Substitutions in a nanobody against a Clan AA aspartic protease

The target was a Clan AA aspartic protease from the TACK group: MGIRVRVRIVVGERSLETSALLNSGFESDEPDVCIPVALARRLGLWPPQEVRGEDAFTAGGEVTLYVLSAQARIQLLAGGEVKSEAACVLVVNPYVDEVLLSDYVMDELGVVALSFRRGLWRHASDPPSTVRESEKPEYW

The starting nanobody, numbered sequentially along its chain, was: QLQLVESGGGLVQAGGSLRLSCTASGSIYNIGWFRQGPGKEREFVAVIKRRDGETYYVDSVKGRFTISRDNAKNTLYLQMNSLKSEDTAVYYCAAVIPRNPFQFYWGKGTRVTVSS

The two are predicted to dock like this:
């Protein structure tokens, strides 16, 4: 259960589309987007490389995760078009199977959760009566 | 509440091998190993994915360590070969909490000491 939206992740000349999970439990003061290793590899970001010491930065309280230094953007896709876009910080977690969006990125993209249990959401710019349904999961 | 219990740590000579085990008390998702060496932060070692069994390793152990799981026994293994002094650490079994990528269930750890 949950709300998944279609996004495009853009890093330099590379991009890919995927379903991404909105998770109210993924709270962040940064625009974090958590990605699987397989997705990072498809974007040419794995393994992290030491380029001026900026390609990887370890984060997380008790654990070491890979916070990528590459500049990234995330686009919300609706109806086959870019509905909104935000800068994001890619965090690679080898333990996850799908893209997860922080609450920060959710807000920046203008996603308004209506029902996590029923998978319903709307965009902040939608007409008042618009209700959108969750995308299917996409695993990496 | 998931409990993870590690075993198999000990003192071993450089170039030697050890096999670590981790038994889980319930359903596990993606699961793997972290380690903490003297004066260092806890670092990722290896993970095995539930869905497809795909594995990932930190570069320093690639080719020397092999992670595997036995779903019938609900047990995770780490085969450590060609051990080096820098592999000395407390090894922790860790399972990711679903849908919360920065939180884990943790074991208590098992100490591995590699003597030269």
């Amino acid at each position: 259960m949950g709300i998944r939206v279609r996004v495009r992740i853009v890093v330099g000349e590379r991009s890919l589309e995927t379903s991404a999970l909105l998770n109210s439990g993924f709270e962040s003061d940064e625009p974090d987007v958590c990605i699987p290793v397989a997705l990072a590899r498809r974007l040419g970001l794995w393994p992290p490389q030491e380029v001026r010491g900026e390609d990887a930065f370890t984060a997380g309280g008790e654990v070491t995760l890979y916070v990528l230094s590459a500049q990234a953007r995330i686009q919300l896709l609706a109806g086959g078009e870019v509905k909104s876009e935000a800068a994001c910080v890619l965090v690679v977690n080898p333990y996850v199977d799908e893209v997860l969006l922080s609450d920060y990125v959710m807000d920046e993209l203008g996603v308004v959760a209506l029902s996590f249990r029923r998978g319903l959401w709307r965009h902040a710019s939608d007409p008042p009566s618009t209700v959108r349904e969750s995308e299917k999961p996409e695993y990496w | 509440q998931l409990q993870l219990v590690e075993s198999g740590g000990g003192l071993v000579q450089a170039g030697g091998s050890l096999r670590l085990s981790c038994t889980a008390s319930g359903s596990i998702y993606n699961i793997g190993w972290f380690r903490q060496g003297p004066g260092k932060e806890r670092e990722f070692v290896a993970v095995i994915k539930r869905r497809d069994g795909e594995t990932y390793y930190v570069d320093s152990v690639k080719g020397r360590f092999t992670i595997s799981r036995d779903n019938a026994k609900n047990t995770l293994y780490l085969q450590m070969n060609s051990l080096k002094s820098e592999d000395t650490a407390v090894y922790y079994c860790a399972a990711v909490i679903p849908r919360n990528p920065f939180q884990f269930y943790w074991g208590k750890g098992t100490r591995v000491t590699v003597s030269s």

All structures and binding changes described here were predicted by computation, and none was measured.

1. K49L and F102M together came out far behind the starting design in the prediction. The binder's Lys49 had formed a salt bridge with target Asp97, while its Phe102 lay against target Phe26, Leu65 and Val91. Leucine cannot pair with a carboxylate, and methionine replaces a rigid ring with a flexible chain. The variant could not be placed reliably on the target, however, and the cost could not be divided between the substitutions. The start remained the running best.

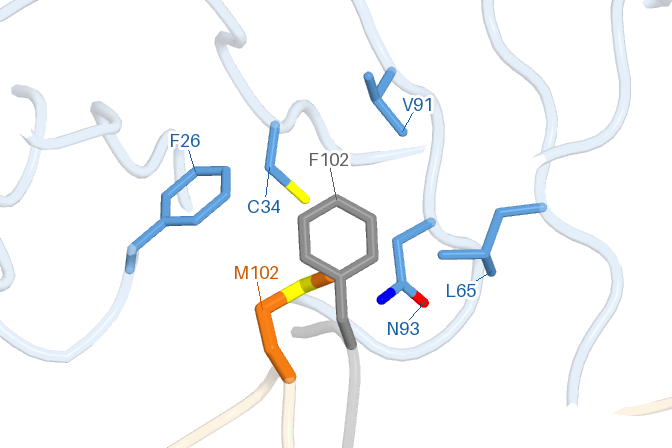
F102M laid onto the earlier pose near target Phe26, Leu65 and Val91, with the old side chain gray, the new one orange and target residues blue. Each close-up shows one of several predicted models, with close polar atoms joined by dashes; some don't hold up in repeat predictions, and the text doesn't count them.

2. With G32S, V47T and Y56F, the design fell far behind in the prediction and was dropped. In the binder, Gly32 had only grazed target Tyr95, Val47 had rested on target Pro94 and Tyr95, and Tyr56 on target Val37. No dependable pose emerged. Serine may have crowded the target tyrosine, or threonine may have put a hydroxyl into a nonpolar contact, but neither was tested alone.

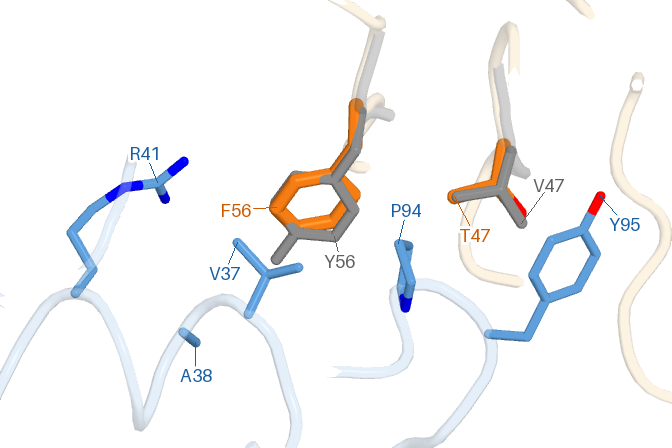
Y56F and V47T laid onto the earlier pose, with target Val37, Pro94 and Tyr95.

3. The prediction also put K49L, V96T and P101L far behind the start. Besides removing the salt bridge to target Asp97, this design made the binder's Val96, a neighbor of target Tyr95, more polar. It also replaced Pro101, which had touched target Cys34 and Leu100 and hydrogen-bonded through its backbone to target Asn93. The new complex was too uncertain to show which change mattered.

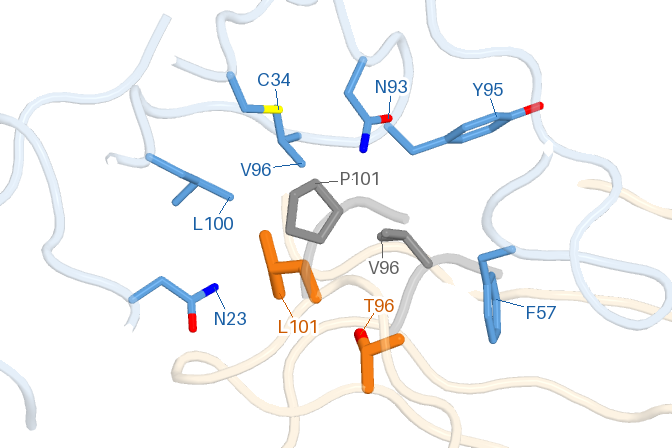
P101L and V96T beside target Cys34, Asn93, Tyr95 and Leu100.

4. R99N with F102V came out far behind in the prediction, leaving the running best unchanged. The binder's Arg99 had hydrogen-bonded to the backbone of target Met1, leaned on target Leu21 and bonded through its own backbone to target Asn23, although it sat near the like charge of target Arg4. There was no trustworthy pose to inspect, but valine was plausibly too short to reach the hydrophobic patch that the binder's Phe102 had covered.

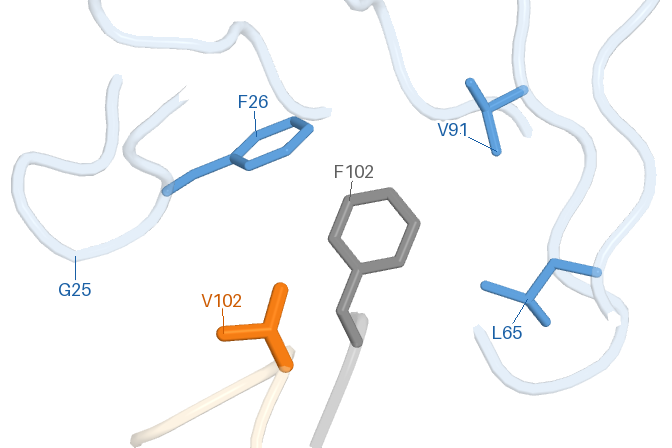
F102V overlaid on the earlier pose, with target Phe26, Leu65 and Val91.

5. A design carrying N30M and Y56W landed far behind the start in the prediction. The binder's Asn30 had lain against target Tyr95 and hydrogen-bonded both to that residue's backbone and to target Asp97. Methionine lacks an amide for such bonds, and tryptophan added bulk beside target Val37. Either could have hurt, and the model settled on no clear arrangement.

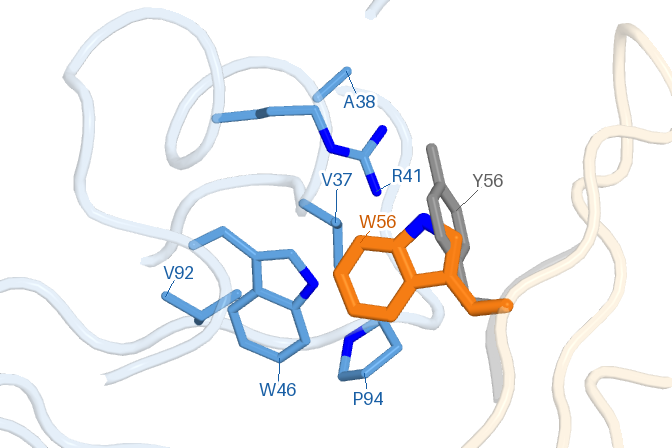
Y56W laid onto the earlier pose near target Val37, Arg41 and Trp46.

6. Y29K, N30F and Y56F likewise came out far behind in the prediction and were discarded. The binder's Tyr29 and Asn30 had both hydrogen-bonded to target Asp97. A lysine might in principle suit that acid, but this combination gave no credible pose. Losing Asn30 was again a possible cause, though it was not isolated.

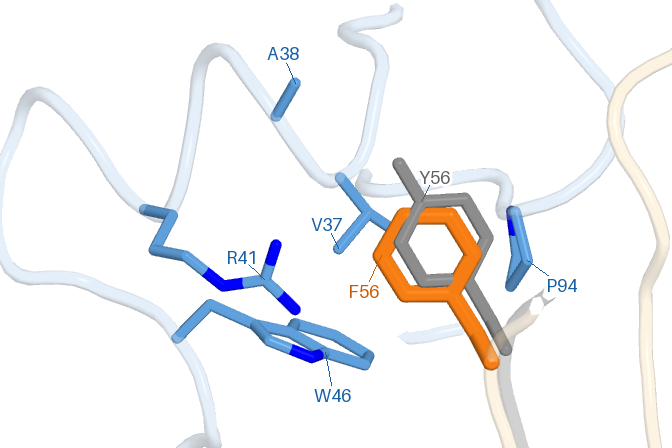
Y56F overlaid on the earlier pose, with target Val37, Ala38 and Pro94.

7. Pairing I31M with K49L left the design far behind the start in the prediction. The binder's Ile31 had made only glancing contact with target Tyr95, so the obvious loss was the salt bridge from Lys49 to target Asp97. Yet methionine could also have disturbed the nanobody's own packing, and without a reliable complex the question stayed open.

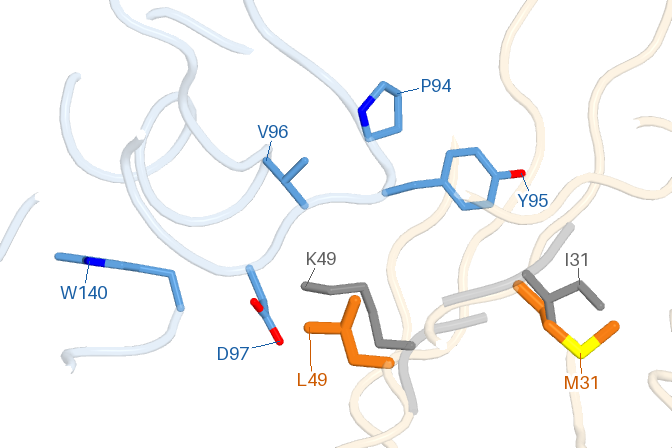
K49L and I31M near target Pro94, Tyr95 and Asp97.

8. P101L alone came out behind in the prediction, so the start was still the running best. Proline restricts the backbone, and in this version of the binder's loop it may have helped hold the contacts with target Cys34, Asn93 and Leu100. Leucine is chemically reasonable beside cysteine and leucine, but its position could not be modelled with confidence.

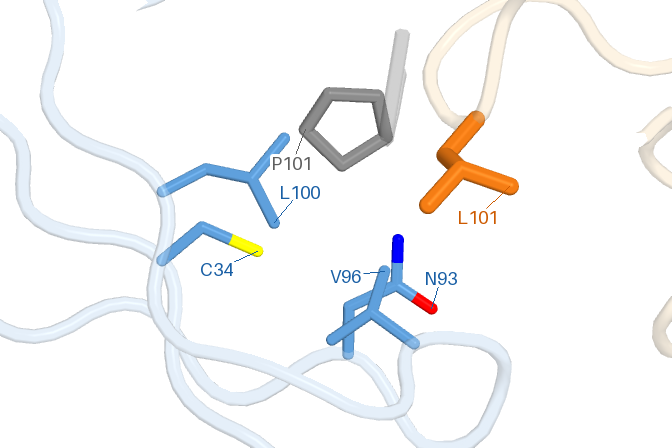
P101L laid onto the earlier pose among target Cys34, Asn93, Val96 and Leu100.

9. V96I with F102M came out ahead in the prediction and became the running best. The binder's Ile96 kept valine's contact with target Tyr95 while offering more nonpolar surface. Its Met102 still touched target Phe26 but exchanged Leu65 and Val91 for Asn23, Cys34 and Leu100. Elsewhere, target Tyr95 gained a hydrogen bond from the backbone of binder Gly32 and packing from binder Ala94, while binder Arg99 let go of target Met1, Leu21 and Asn23. The loop seemed to have resettled, with a closer fit around the tyrosine, though neither substitution could be credited separately.

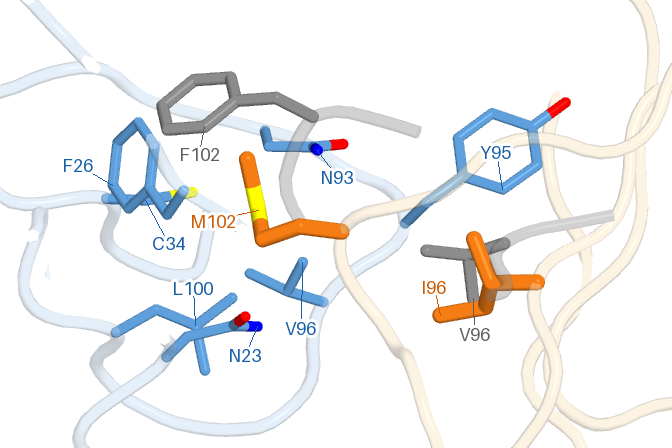
F102M and V96I with the old binder laid onto the new pose, near target Phe26, Cys34, Tyr95 and Leu100.

10. Against this new running best, Y29I, N30Y and P101R fell far behind in the prediction and were not kept. They removed the binder's Tyr29 and Asn30, both hydrogen-bond partners of target Asp97, and put a charge where Pro101 had rested on target Leu100. Both changes looked chemically mismatched, but no firm pose was available to confirm that.

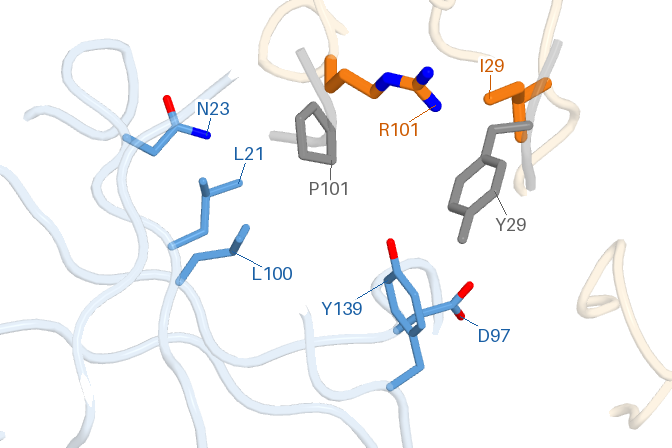
P101R and Y29I overlaid on the earlier pose, with target Asp97, Leu100 and Tyr139.

11. Y56L came out about level with the running best in the prediction and was not carried forward. The binder's Leu56 preserved the tyrosine's contact with target Val37 and also reached target Pro94. This suggested that nonpolar packing was enough here, with little owed to the ring or its hydroxyl.

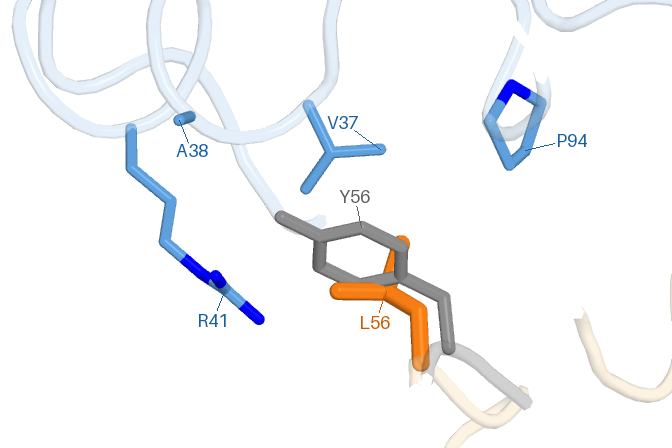
Y56L beside target Val37, Ala38, Arg41 and Pro94.

12. K49L, R99D and P101L moved the design ahead in the prediction, and all were kept. The binder's Leu49 gave up the salt bridge to target Asp97 and only brushed target Pro94 and Tyr95. Binder Asn30 also lost its bond to that acid, but binder Arg51 now paired with it. The new Leu101 touched target Glu98 as well as Leu100, and binder Glu41 gained a hydrogen bond to target Thr64 while nearing the like charge of target Asp55. Position 99 had no lasting target contact before or after. K49L had previously appeared only in losing designs, and P101L had lost alone, so their effects probably depended on the accompanying Asp99 or on the Ile96 and Met102 already in the binder.

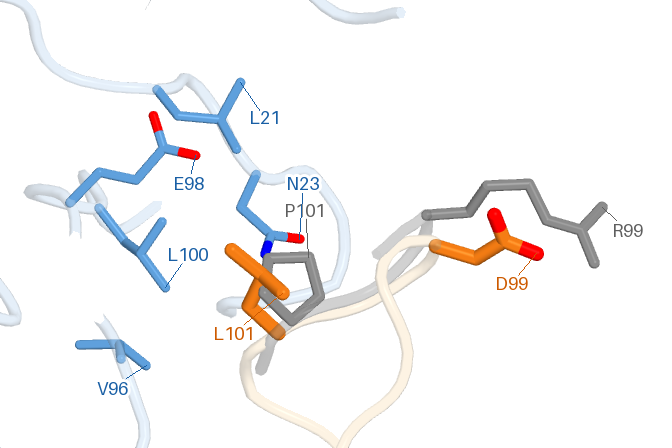
P101L and R99D near target Leu21, Asn23, Glu98 and Leu100.

13. The single substitution P98E came out ahead in the prediction and joined the running best. Neither proline nor glutamate at this binder position held a steady contact with the target, so direct contacts did not explain the gain. Elsewhere, binder Leu49 settled against target Tyr95, and binder Ala94 exchanged packing on that tyrosine for a backbone hydrogen bond. The binder's Glu41 lost its bond to target Thr64, and its Phe104 left target Thr58. Removing the proline may have let the loop adjust.

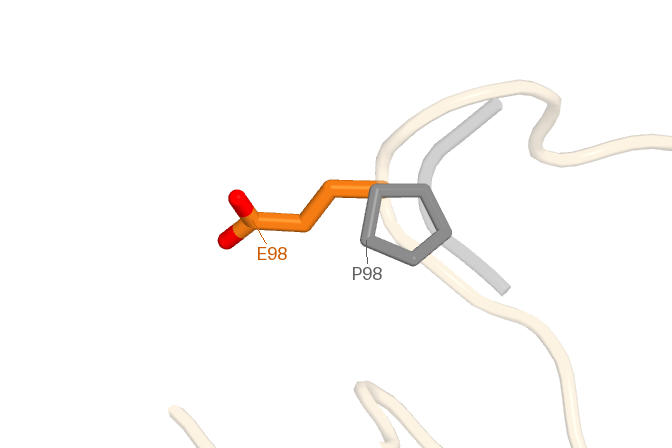
P98E, with no target residue close enough to be drawn.

14. Adding D52S and I97T put the design ahead in the prediction, making it the running best. Neither binder position engaged the target consistently, before or after. The binder's Arg51 traded its salt bridge with target Asp97 for a hydrogen bond to target Tyr139, and its Phe104 returned to target Thr58. Any benefit was presumably indirect and could not be assigned to either substitution.

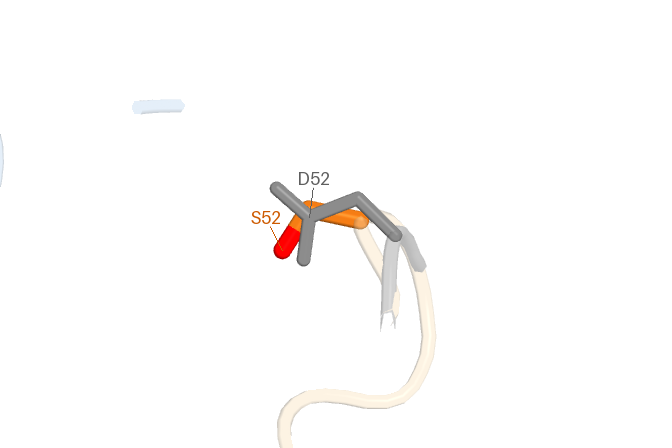
D52S, with no target residue near enough to show.

15. G32S, Y56V and I96D came out far behind the running best in the prediction and were dropped. The binder's Gly32 had hydrogen-bonded through its backbone to target Tyr95, its Ile96 had lain against the same residue, and its Tyr56 had covered target Val37. The variant had no convincing pose. Burying a carboxylate beside the target's tyrosine ring was a likely penalty, though crowding by serine or valine's shorter reach could have contributed.

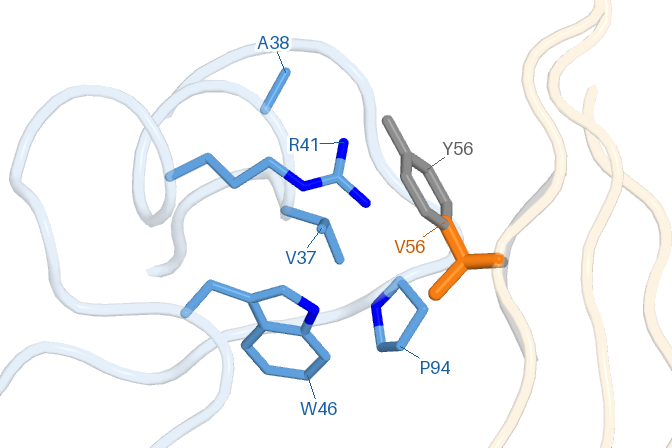
Y56V laid onto the earlier pose near target Val37, Arg41 and Pro94.

Design 14 was the best overall, carrying K49L, D52S, V96I, I97T, P98E, R99D, P101L and F102M. It came out far ahead of the start in the prediction, with a confidently modelled interface.

Its sequence was: QLQLVESGGGLVQAGGSLRLSCTASGSIYNIGWFRQGPGKEREFVAVILRRSGETYYVDSVKGRFTISRDNAKNTLYLQMNSLKSEDTAVYYCAAITEDNLMQFYWGKGTRVTVSS

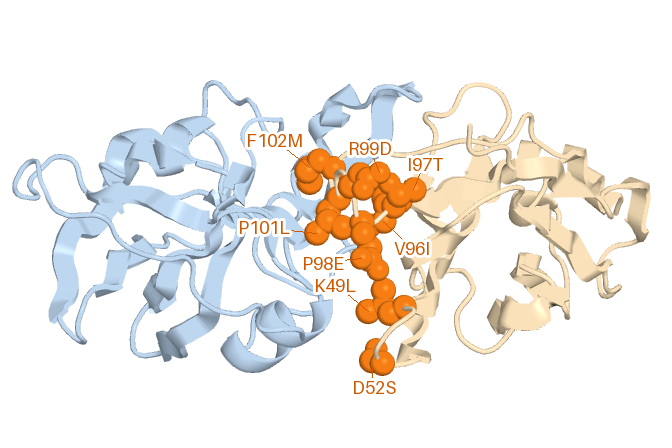
The whole final complex, with the target pale blue, the binder pale orange and side chains that differ from the start as orange spheres.

Above all, the predictions favored a binder that enclosed target Tyr95. The binder's Phe34, Phe44, Val47, Leu49, Ile96 and Phe104 supplied nonpolar walls, and the backbones of its Gly32, Trp33 and Ala94 supplied hydrogen bonds. Alongside, binder Tyr29 bonded to target Asp97, Asn30 to the backbone of target Tyr95, and Arg51 to target Tyr139, while the aromatic Phe34, Phe104 and Trp106 covered target Val63. Hydrophobic side chains suited binder positions 101 and 102, near target Leu100 and Phe26, and either tyrosine or leucine served at position 56. A salt bridge to target Asp97 was dispensable in the later designs.

The predictions went against designs that put polar or charged residues at binder positions 47 or 96, enlarged Gly32, replaced Tyr29 or Asn30, or introduced Arg101 or Val102, although each of these was tried only in combination. They favored keeping the tyrosine pocket nonpolar and its hydrogen bonds intact while varying the nearby loops, including residues that did not touch the target. Leu49, Leu101 and Met102 each appeared in both losing and winning binders, and were favored only with suitable residues elsewhere.